# Nanobody design against a YdhG-like domain

A phenylalanine on a strand near the start of the target chain is the landmark of this site. With a second phenylalanine, two loop prolines and the aliphatic face of a helix, it forms a largely hydrophobic surface. The target is a YdhG-like domain-containing protein from Bacteroidota, and the sequence may cover only one domain. Every structure and outcome here is a computer prediction, with nothing measured.

Target sequence: MPAFKLYGNLVYFAGYKNHVGFYPGAGGIAEFKKELSIYKSAKGSVQFPLDKPLPLTLITKIVQFRVKQNEEKEKKKTLRTCLKGHQYYKTSDCPTCPICEKEHKPTEGFLSLLAAPARRALENKGIKTLQQLAKFTEKEILALHGMGPGSLPKLRTSLTKEKLSFKK

Starting nanobody: QVQLVESGGGLVQPGRSLRLSCAASGYPFETLLEAWYRQAPGKQRELVASILILNITKYADSVKGRFTISRDNGKNTVYLQMNSLKPEDTAVYYCNVDFTNYWGQGTQVTVSS

Computed backbone of the complex, before any changes:
């Protein structure tokens, strides 16, 4: 069952008893929805009956579209160098060097008690001190992306040690 | 009727090369995909290499960097260049087009020290 790659996953085919399954991905199906409307399809796949000729012109156009999509994604990958000289590739707007994040994990303080997602949630909100944390309610902290309820006991304990509490 | 004729097999020592050929006839359309399969005694037929429209290729992990699939421009012929052959490559090799159930007799490749 061949899966083809070019700058990442490209397309996949499967032979079945009565049809060929073609898997160009959701973008490939959506872009060609009108032309594919006569075939049984799903979000990322389409079936071509084996008792009829395969629609080679259409399949070629879809594969070409997927090649172009993958080429554009590869061109958007930017080699970046952080202030410490680490090189990495990013395709998002995220400014964080993953190597620096690994090396900069805090070894002390209340942020060191948290799993990385919860620590980053607080740091991204600008919360670096317990005094800053105290300005928020528990509900507001739980609403942050990456913050789970398992972190709250640790945060409450840290606040209490400094005679602080969450905003009410 | 579709006919597939494989050739180019033989007995070779490890580290040597062979080039397999597959001639296809009776298939009335341009092919979407051509492939090479192999079958060792007592094992299931396995995909070795495939070539899609636009000359996009895929290889089994066990042959990557050693085998190259290609096809002749303007002819219904597909090739498998097999370099750095290993005893594990010993099998009957078959070609196939467009996932059809048409198979030739295959060509034997034997790699023995």
């Amino acid at each position: 069952m061949p899966a083809f790659k070019l700058y990442g996953n490209l397309v996949y085919f499967a032979g079945y008893k009565n049809h060929v399954g073609f898997y160009p991905g959701a973008g490939g199906i959506a872009e060609f929805k009108k032309e594919l409307s006569i075939y049984k399809s799903a979000k990322g796949s389409v079936q071509f009956p084996l008792d009829k000729p395969l629609p080679l012109t259409l399949i070629t156009k879809i594969v070409q579209f997927r090649v172009k999509q993958n080429e554009e994604k590869e061109k958007k990958k930017t080699l970046r160098t952080c202030l410490k000289g680490h090189q990495y590739y990013k395709t998002s707007d995220c400014p964080t060097c993953p190597i620096c994040e690994k090396e900069h994990k805090p070894t002390e303080g209340f942020l060191s008690l948290l799993a990385a997602p919860a620590r980053r949630a607080l740091e991204n909100k600008g919360i670096k001190t317990l005094q800053q944390l105290a300005k928020f309610t528990e509900k507001e902290i739980l609403a942050l992306h990456g913050m789970g309820p398992g972190s709250l006991p640790k945060l409450r304990t840290s606040l209490t040690k400094e005679k602080l509490s969450f905003k009410k | 009727q579709v006919q597939l004729v494989e050739s180019g097999g033989g007995l070779v020592q490890p580290g040597r090369s062979l080039r397999l050929s597959c001639a296809a006839s009776g298939y009335p359309f341009e092919t979407l995909l051509e492939a090479w399969y192999r079958q060792a005694p007592g094992k299931q037929r396995e995909l070795v290499a495939s070539i899609l429209i636009l000359n996009i290729t895929k290889y089994a992990d066990s042959v990557k960097g050693r085998f190259t699939i290609s096809r002749d421009n303007g002819k219904n012929t597909v090739y498998l260049q097999m370099n750095s052959l290993k005893p594990e490559d010993t099998a009957v090799y078959y070609c196939n087009v467009d996932f059809t159930n048409y198979w030739g007799q295959g060509t034997q490749v034997t790699v023995s020290s």

Numbering runs sequentially along each chain and follows no antibody scheme. At the start, the binder's CDR1 and CDR2 reach both the target's strands and its helix, while CDR3 lies against strand and loop residues. Each trial changes the parent sequence, meaning the best design so far, and is compared with it.

## Trial 1: E30->Y + F99->W

With E30->Y + F99->W, predicted affinity falls. In the parent sequence, binder E30 only grazes target L56, while F99 in CDR3 rests on target P2, F13 and V20. The variant has no reliable placement, so its contacts are unknown. Tryptophan may be too large for that space, though the new tyrosine could also be responsible.

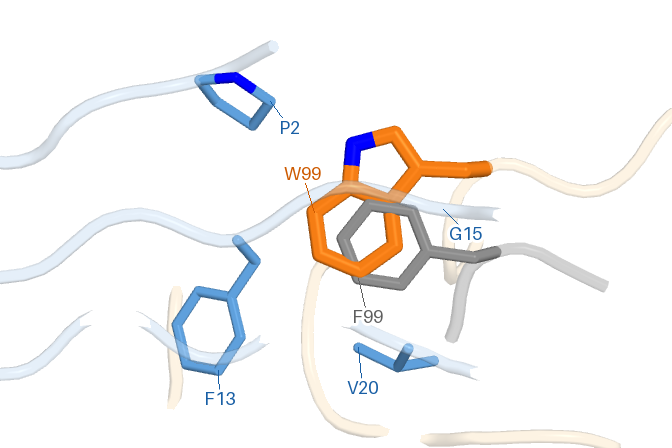
F99->W beside target P2, F13, G15 and V20, with the old side chain gray, the new one orange and target residues blue. The close-ups each come from a single predicted structure, whose polar contacts are dashed; the discussion ignores those that don't recur across predictions.

## Trial 2: L33->A + I53->V

L33->A + I53->V comes out far behind in the prediction. Binder L33 in CDR1 normally covers target F4, and I53 in CDR2 meets the target helix at I59, T60 and V63. Both changes remove carbon, plausibly loosening two parts of the interface at once, but the model settles on no pose that could confirm this.

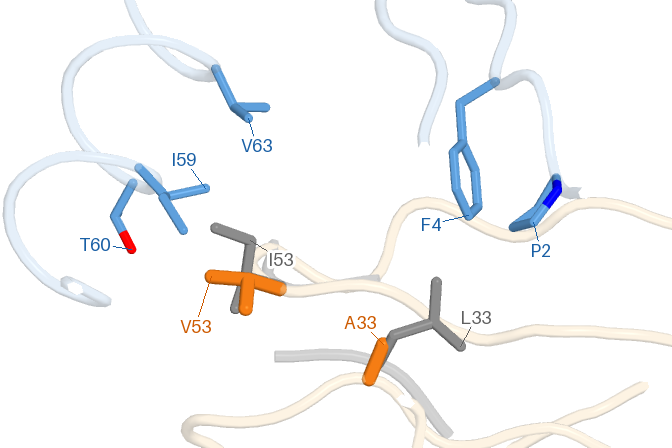
I53->V and L33->A, overlaid on the parent pose, with target P2, F4, I59, T60 and V63.

## Trial 3: F29->Y + L32->I

After F29->Y + L32->I, predicted affinity is about level. In CDR1, tyrosine keeps the phenylalanine's contact with target P53. Isoleucine holds target L54, L56 and I59 but loses F13, which binder L33 now reaches, and binder S50 settles against target F4. These gains may offset the loss. The starting design remains the parent sequence.

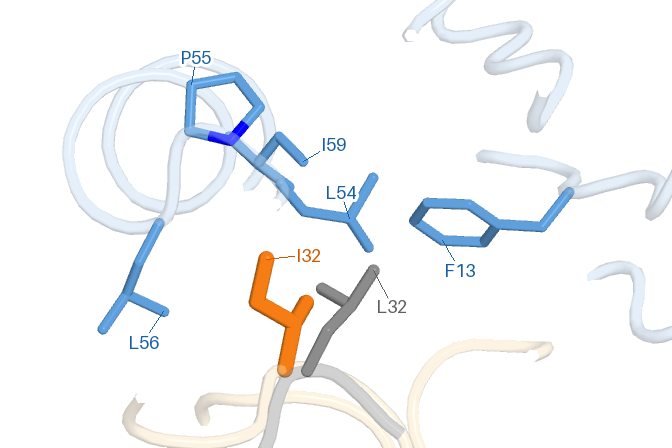
L32->I among target F13, L54, P55, L56 and I59.

## Trial 4: F29->V + T57->I + F99->Y

The variant F29->V + T57->I + F99->Y is less likely to bind, by the model. It removes the ring that lies on target P53, alters a CDR2 residue that just brushes target F4, and brings a hydroxyl to the nonpolar surroundings of binder F99. The lost ring or the added polarity could cost, but the uncertain pose leaves the cause open.

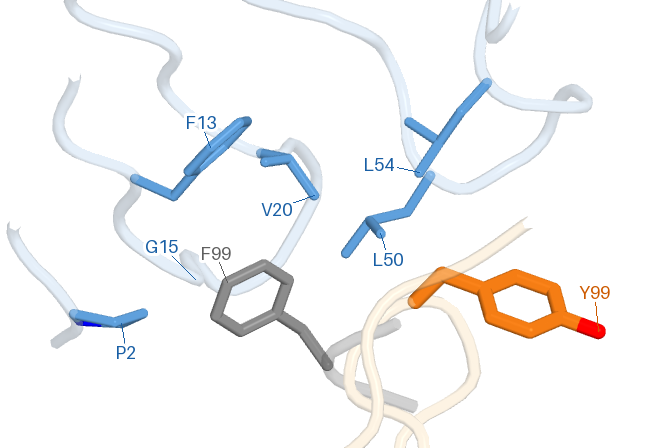
F99->Y, overlaid on the parent pose, with target P2, F13, G15, V20, L50 and L54.

## Trial 5: L33->F + S50->N + T57->S

Predicted affinity drops with L33->F + S50->N + T57->S. All three binder positions border target F4, L33 closely and the other two lightly. No dependable pose emerges. Larger side chains at 33 and 50 may crowd the target's ring.

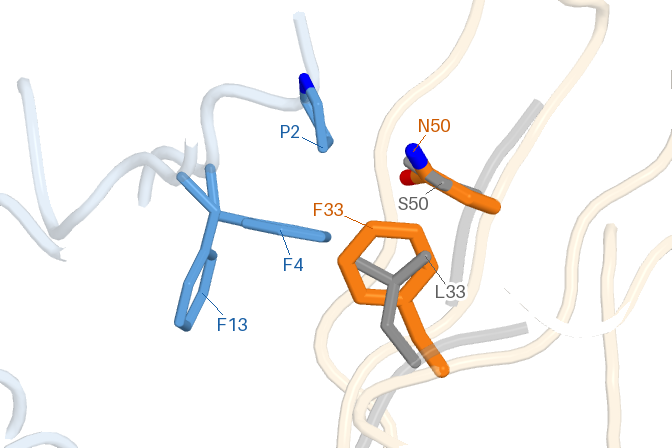
L33->F and S50->N near target P2, F4 and F13.

## Trial 6: L32->M + F99->W

L32->M + F99->W lowers predicted affinity sharply, and the model cannot place the binder with confidence. Binder L32 ordinarily bridges target F13, L54, L56 and I59, a space that unbranched methionine may fill poorly. Tryptophan at 99 has now appeared in two setbacks, though never alone.

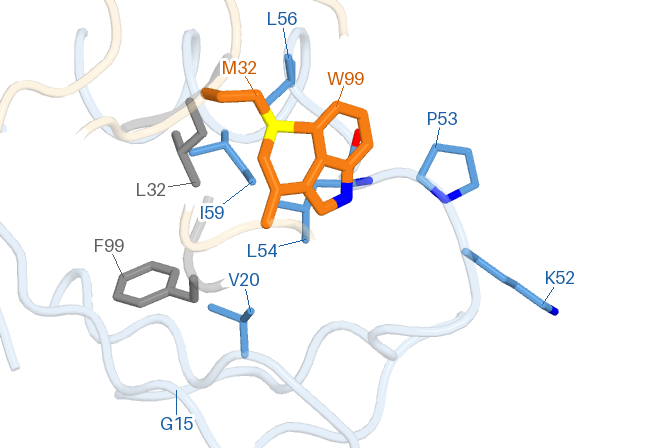
F99->W and L32->M, overlaid on the parent pose, with target G15, V20, K52, P53, L54, L56 and I59.

## Trial 7: L52->V + I53->V + F99->Y

The prediction puts L52->V + I53->V + F99->Y far behind. Binder L52 in CDR2 spans target F4 and F13, and its neighbor I53 lies on the helix. Two shorter side chains could leave gaps, while the tyrosine repeats a change from trial 4. Without a trustworthy pose, these explanations remain inferences.

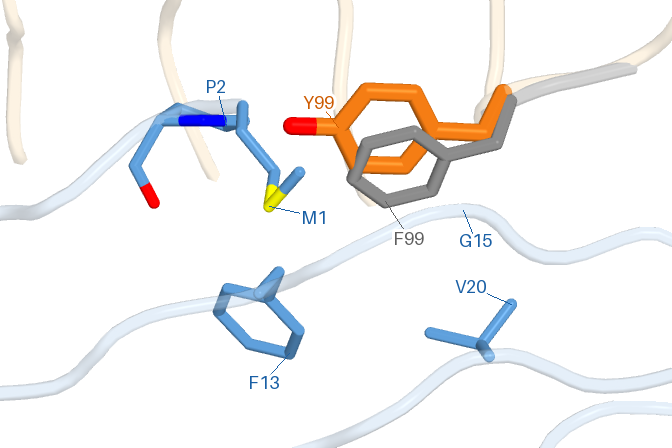
F99->Y, overlaid on the parent pose, with target M1, P2, F13, G15 and V20.

## Trial 8: F29->A + L33->Q + L54->Y

With F29->A + L33->Q + L54->Y, the nanobody is much less likely to bind, by the model, and its position is unresolved. The changes take the ring away from target P53, put a polar amide by target F4 and enlarge the CDR2 residue touching target Q64. The first two plausibly sacrifice hydrophobic packing.

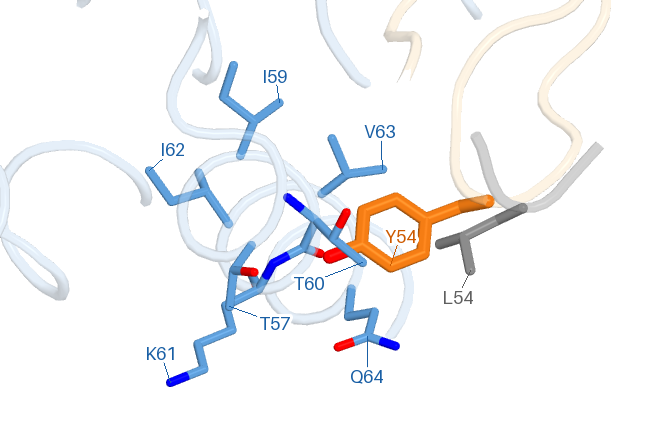
Binder L54->Y, overlaid on the parent pose, along target T57, I59, T60, K61, I62, V63 and Q64.

## Trial 9: F29->Y + L52->M + K58->E

F29->Y + L52->M + K58->E raises predicted affinity sharply. Binder M52 keeps target F4 and F13 and adds V11 and V63, so this longer, flexible side chain appears to link strands and helix. In CDR2, E58 gives up the lysine's contacts with target P2 and A3, retains F4 and forms a hydrogen bond to the backbone of target K5.

Binder Y29 touches target K52 as well as P53, and binder L54 picks up target V63. No change is isolated, although F29->Y was part of a neutral pair in trial 3, which points tentatively to the other two. All three carry forward into the new parent sequence.

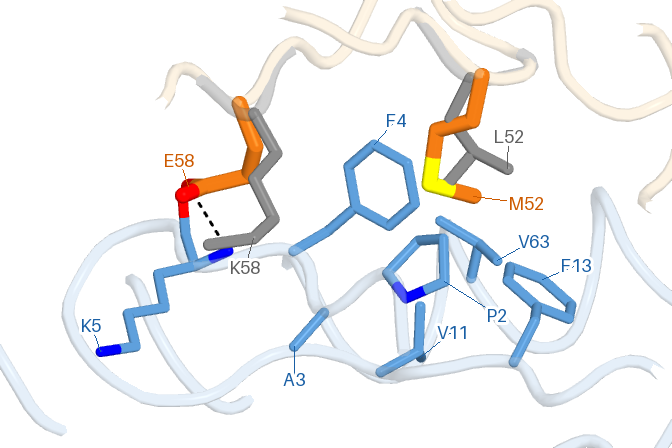
L52->M and K58->E with target P2, A3, F4, K5, V11, F13 and V63.

## Trial 10: L33->I + F99->L

L33->I + F99->L leaves predicted affinity essentially unchanged. Isoleucine touches target P2 and F4, just as leucine does in this parent sequence. Binder L99 keeps target P2, F13 and G15 and adds A14, suggesting that a nonpolar side chain can serve here without a ring. Neither change is kept.

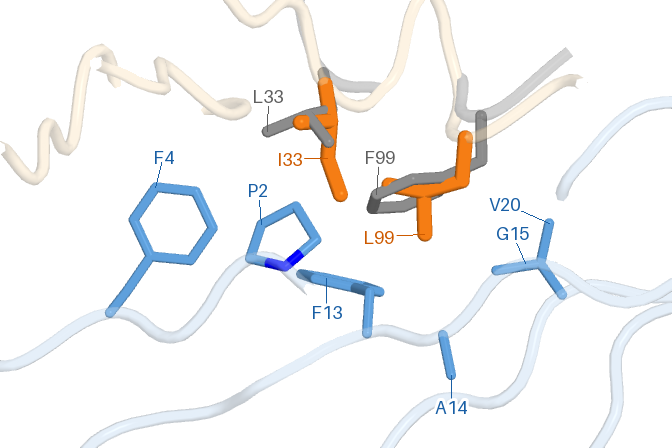
F99->L and L33->I with target P2, F4, F13, A14, G15 and V20.

## Trial 11: E58->S + N101->G

E58->S + N101->G comes out ahead in the prediction. Binder S58 still lies against target F4, but the hydrogen bond moves from the backbone of target K5 to that of A3. A small, uncharged residue may sit more easily at this strand edge. Position 101 in CDR3 has no lasting target contact before or after, though glycine could affect the loop's shape. Both changes join the parent sequence.

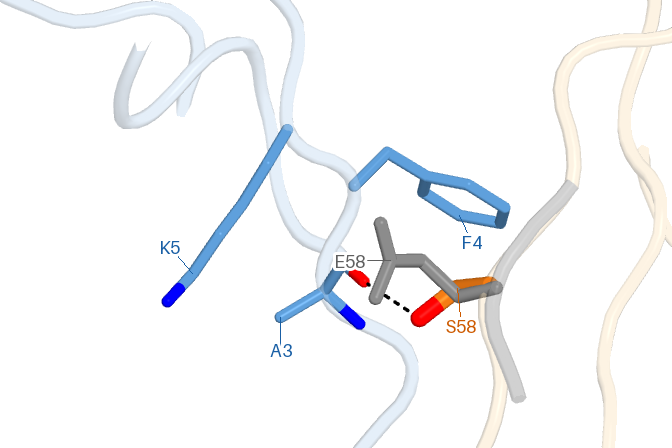
E58->S beside target A3, F4 and K5.

## Trial 12: T31->F + S58->G

The model finds T31->F + S58->G about as likely to bind as the parent sequence, which stays in place. Binder T31 in CDR1 skims target L56, and phenylalanine finds no stable contact. G58 loses the hydrogen bond and only brushes target A3 and F4. That bond therefore seems dispensable, and any benefit of serine may owe more to its small size or lack of charge.

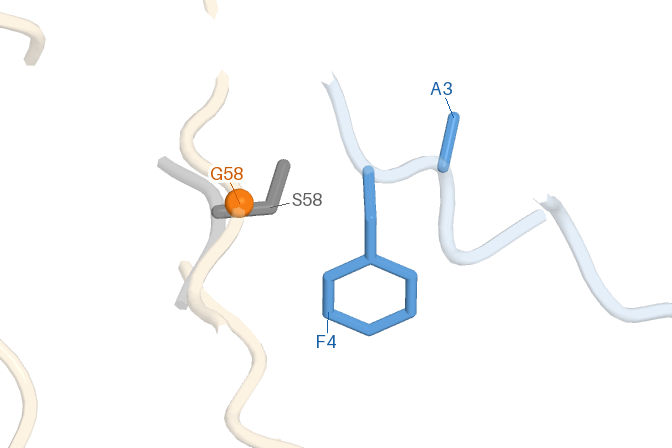
S58->G next to target A3 and F4.

## Trial 13: M52->F + S58->E

Predicted affinity falls steeply with M52->F + S58->E, and no convincing pose remains. Returning to glutamate may undo part of the gain in trial 11, but E58 supports a good interface in trial 9. Suspicion therefore leans toward the rigid ring at 52, which may not fit between target F4, V11, F13 and V63 as methionine does.

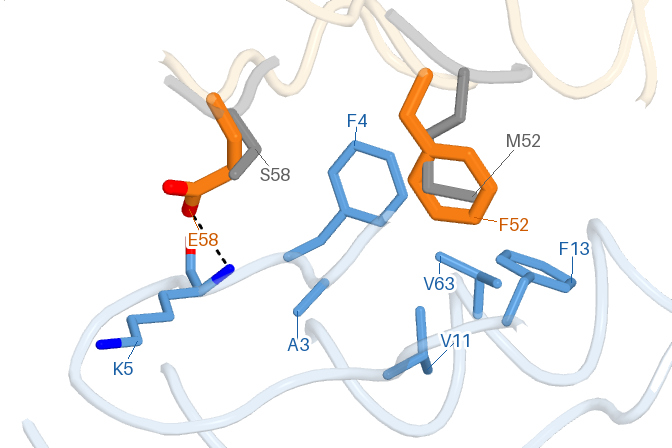
M52->F and S58->E with target A3, F4, K5, V11, F13 and V63.

## Trial 14: I53->H + D98->L

I53->H + D98->L ends up far behind in the prediction. Histidine brings a polar ring to where binder I53 meets target I59 and T60. Binder D98 in CDR3 touches target L54, so leucine might seem a natural match, yet the aspartate could be helping to shape its loop. The binder's placement is too uncertain to separate these effects.

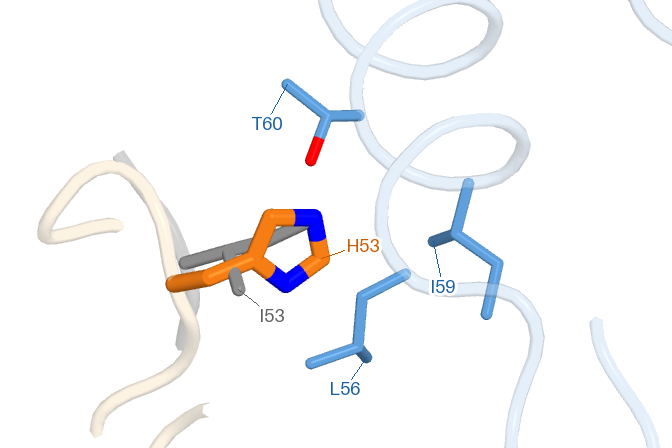
I53->H, overlaid on the parent pose, with target L56, I59 and T60.

## Trial 15: L32->F + I53->Q + L54->F

By the model, L32->F + I53->Q + L54->F is far less likely to bind. All three binder residues face the target helix: L32 at L56 and I59, I53 at I59 and T60, and L54 at T60 and V63. Two bulky rings and an amide probably fit that surface poorly, though no firm pose shows how.

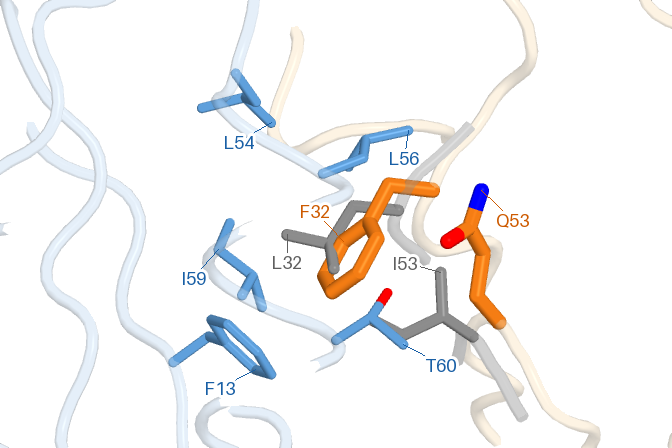
L32->F and I53->Q, overlaid on the parent pose, with target F13, L54, L56, I59 and T60.

## The resulting design

The best design is the one from trial 11, which differs from the start by F29->Y + L52->M + K58->S + N101->G. Its predicted affinity is far higher than the starting design's, and its interface is modelled with confidence.

Final nanobody: QVQLVESGGGLVQPGRSLRLSCAASGYPYETLLEAWYRQAPGKQRELVASIMILNITSYADSVKGRFTISRDNGKNTVYLQMNSLKPEDTAVYYCNVDFTGYWGQGTQVTVSS

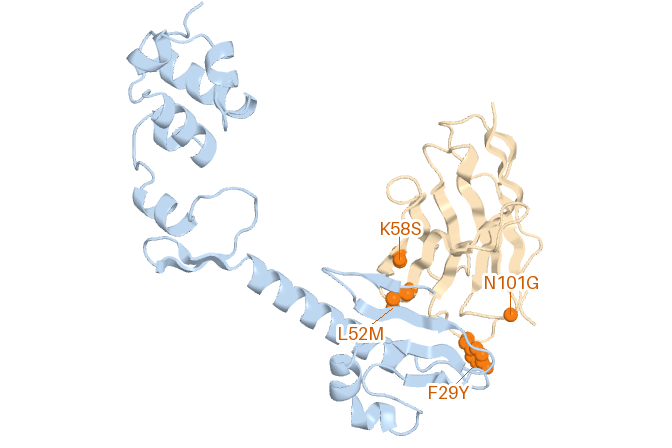
The whole final complex, with the target pale blue, the binder pale orange and side chains that differ from the start as orange spheres.

## What this target wants

The predictions favor closely fitted hydrophobic side chains around target F4, F13 and the neighboring helix. At binder 52 they favor methionine, which reaches both phenylalanines plus target V11 and V63. Leucine or isoleucine suits binder 32 and 33, and phenylalanine or leucine suits 99, over target P2 and F13. Binder I53 and L54 cover the helix, I56 covers target F4 and L10, and an aromatic ring at 29 rests on target P53. At binder 58, a small, uncharged residue is favored, with its hydrogen bond apparently optional.

The predictions argue against larger rings at binder 32, 33, 52 and 54, tryptophan or tyrosine at 99, shorter side chains at 29, 33, 52 and 53, and polar ones at 33 and 53. Every trial combines changes, so each of these cautions is provisional.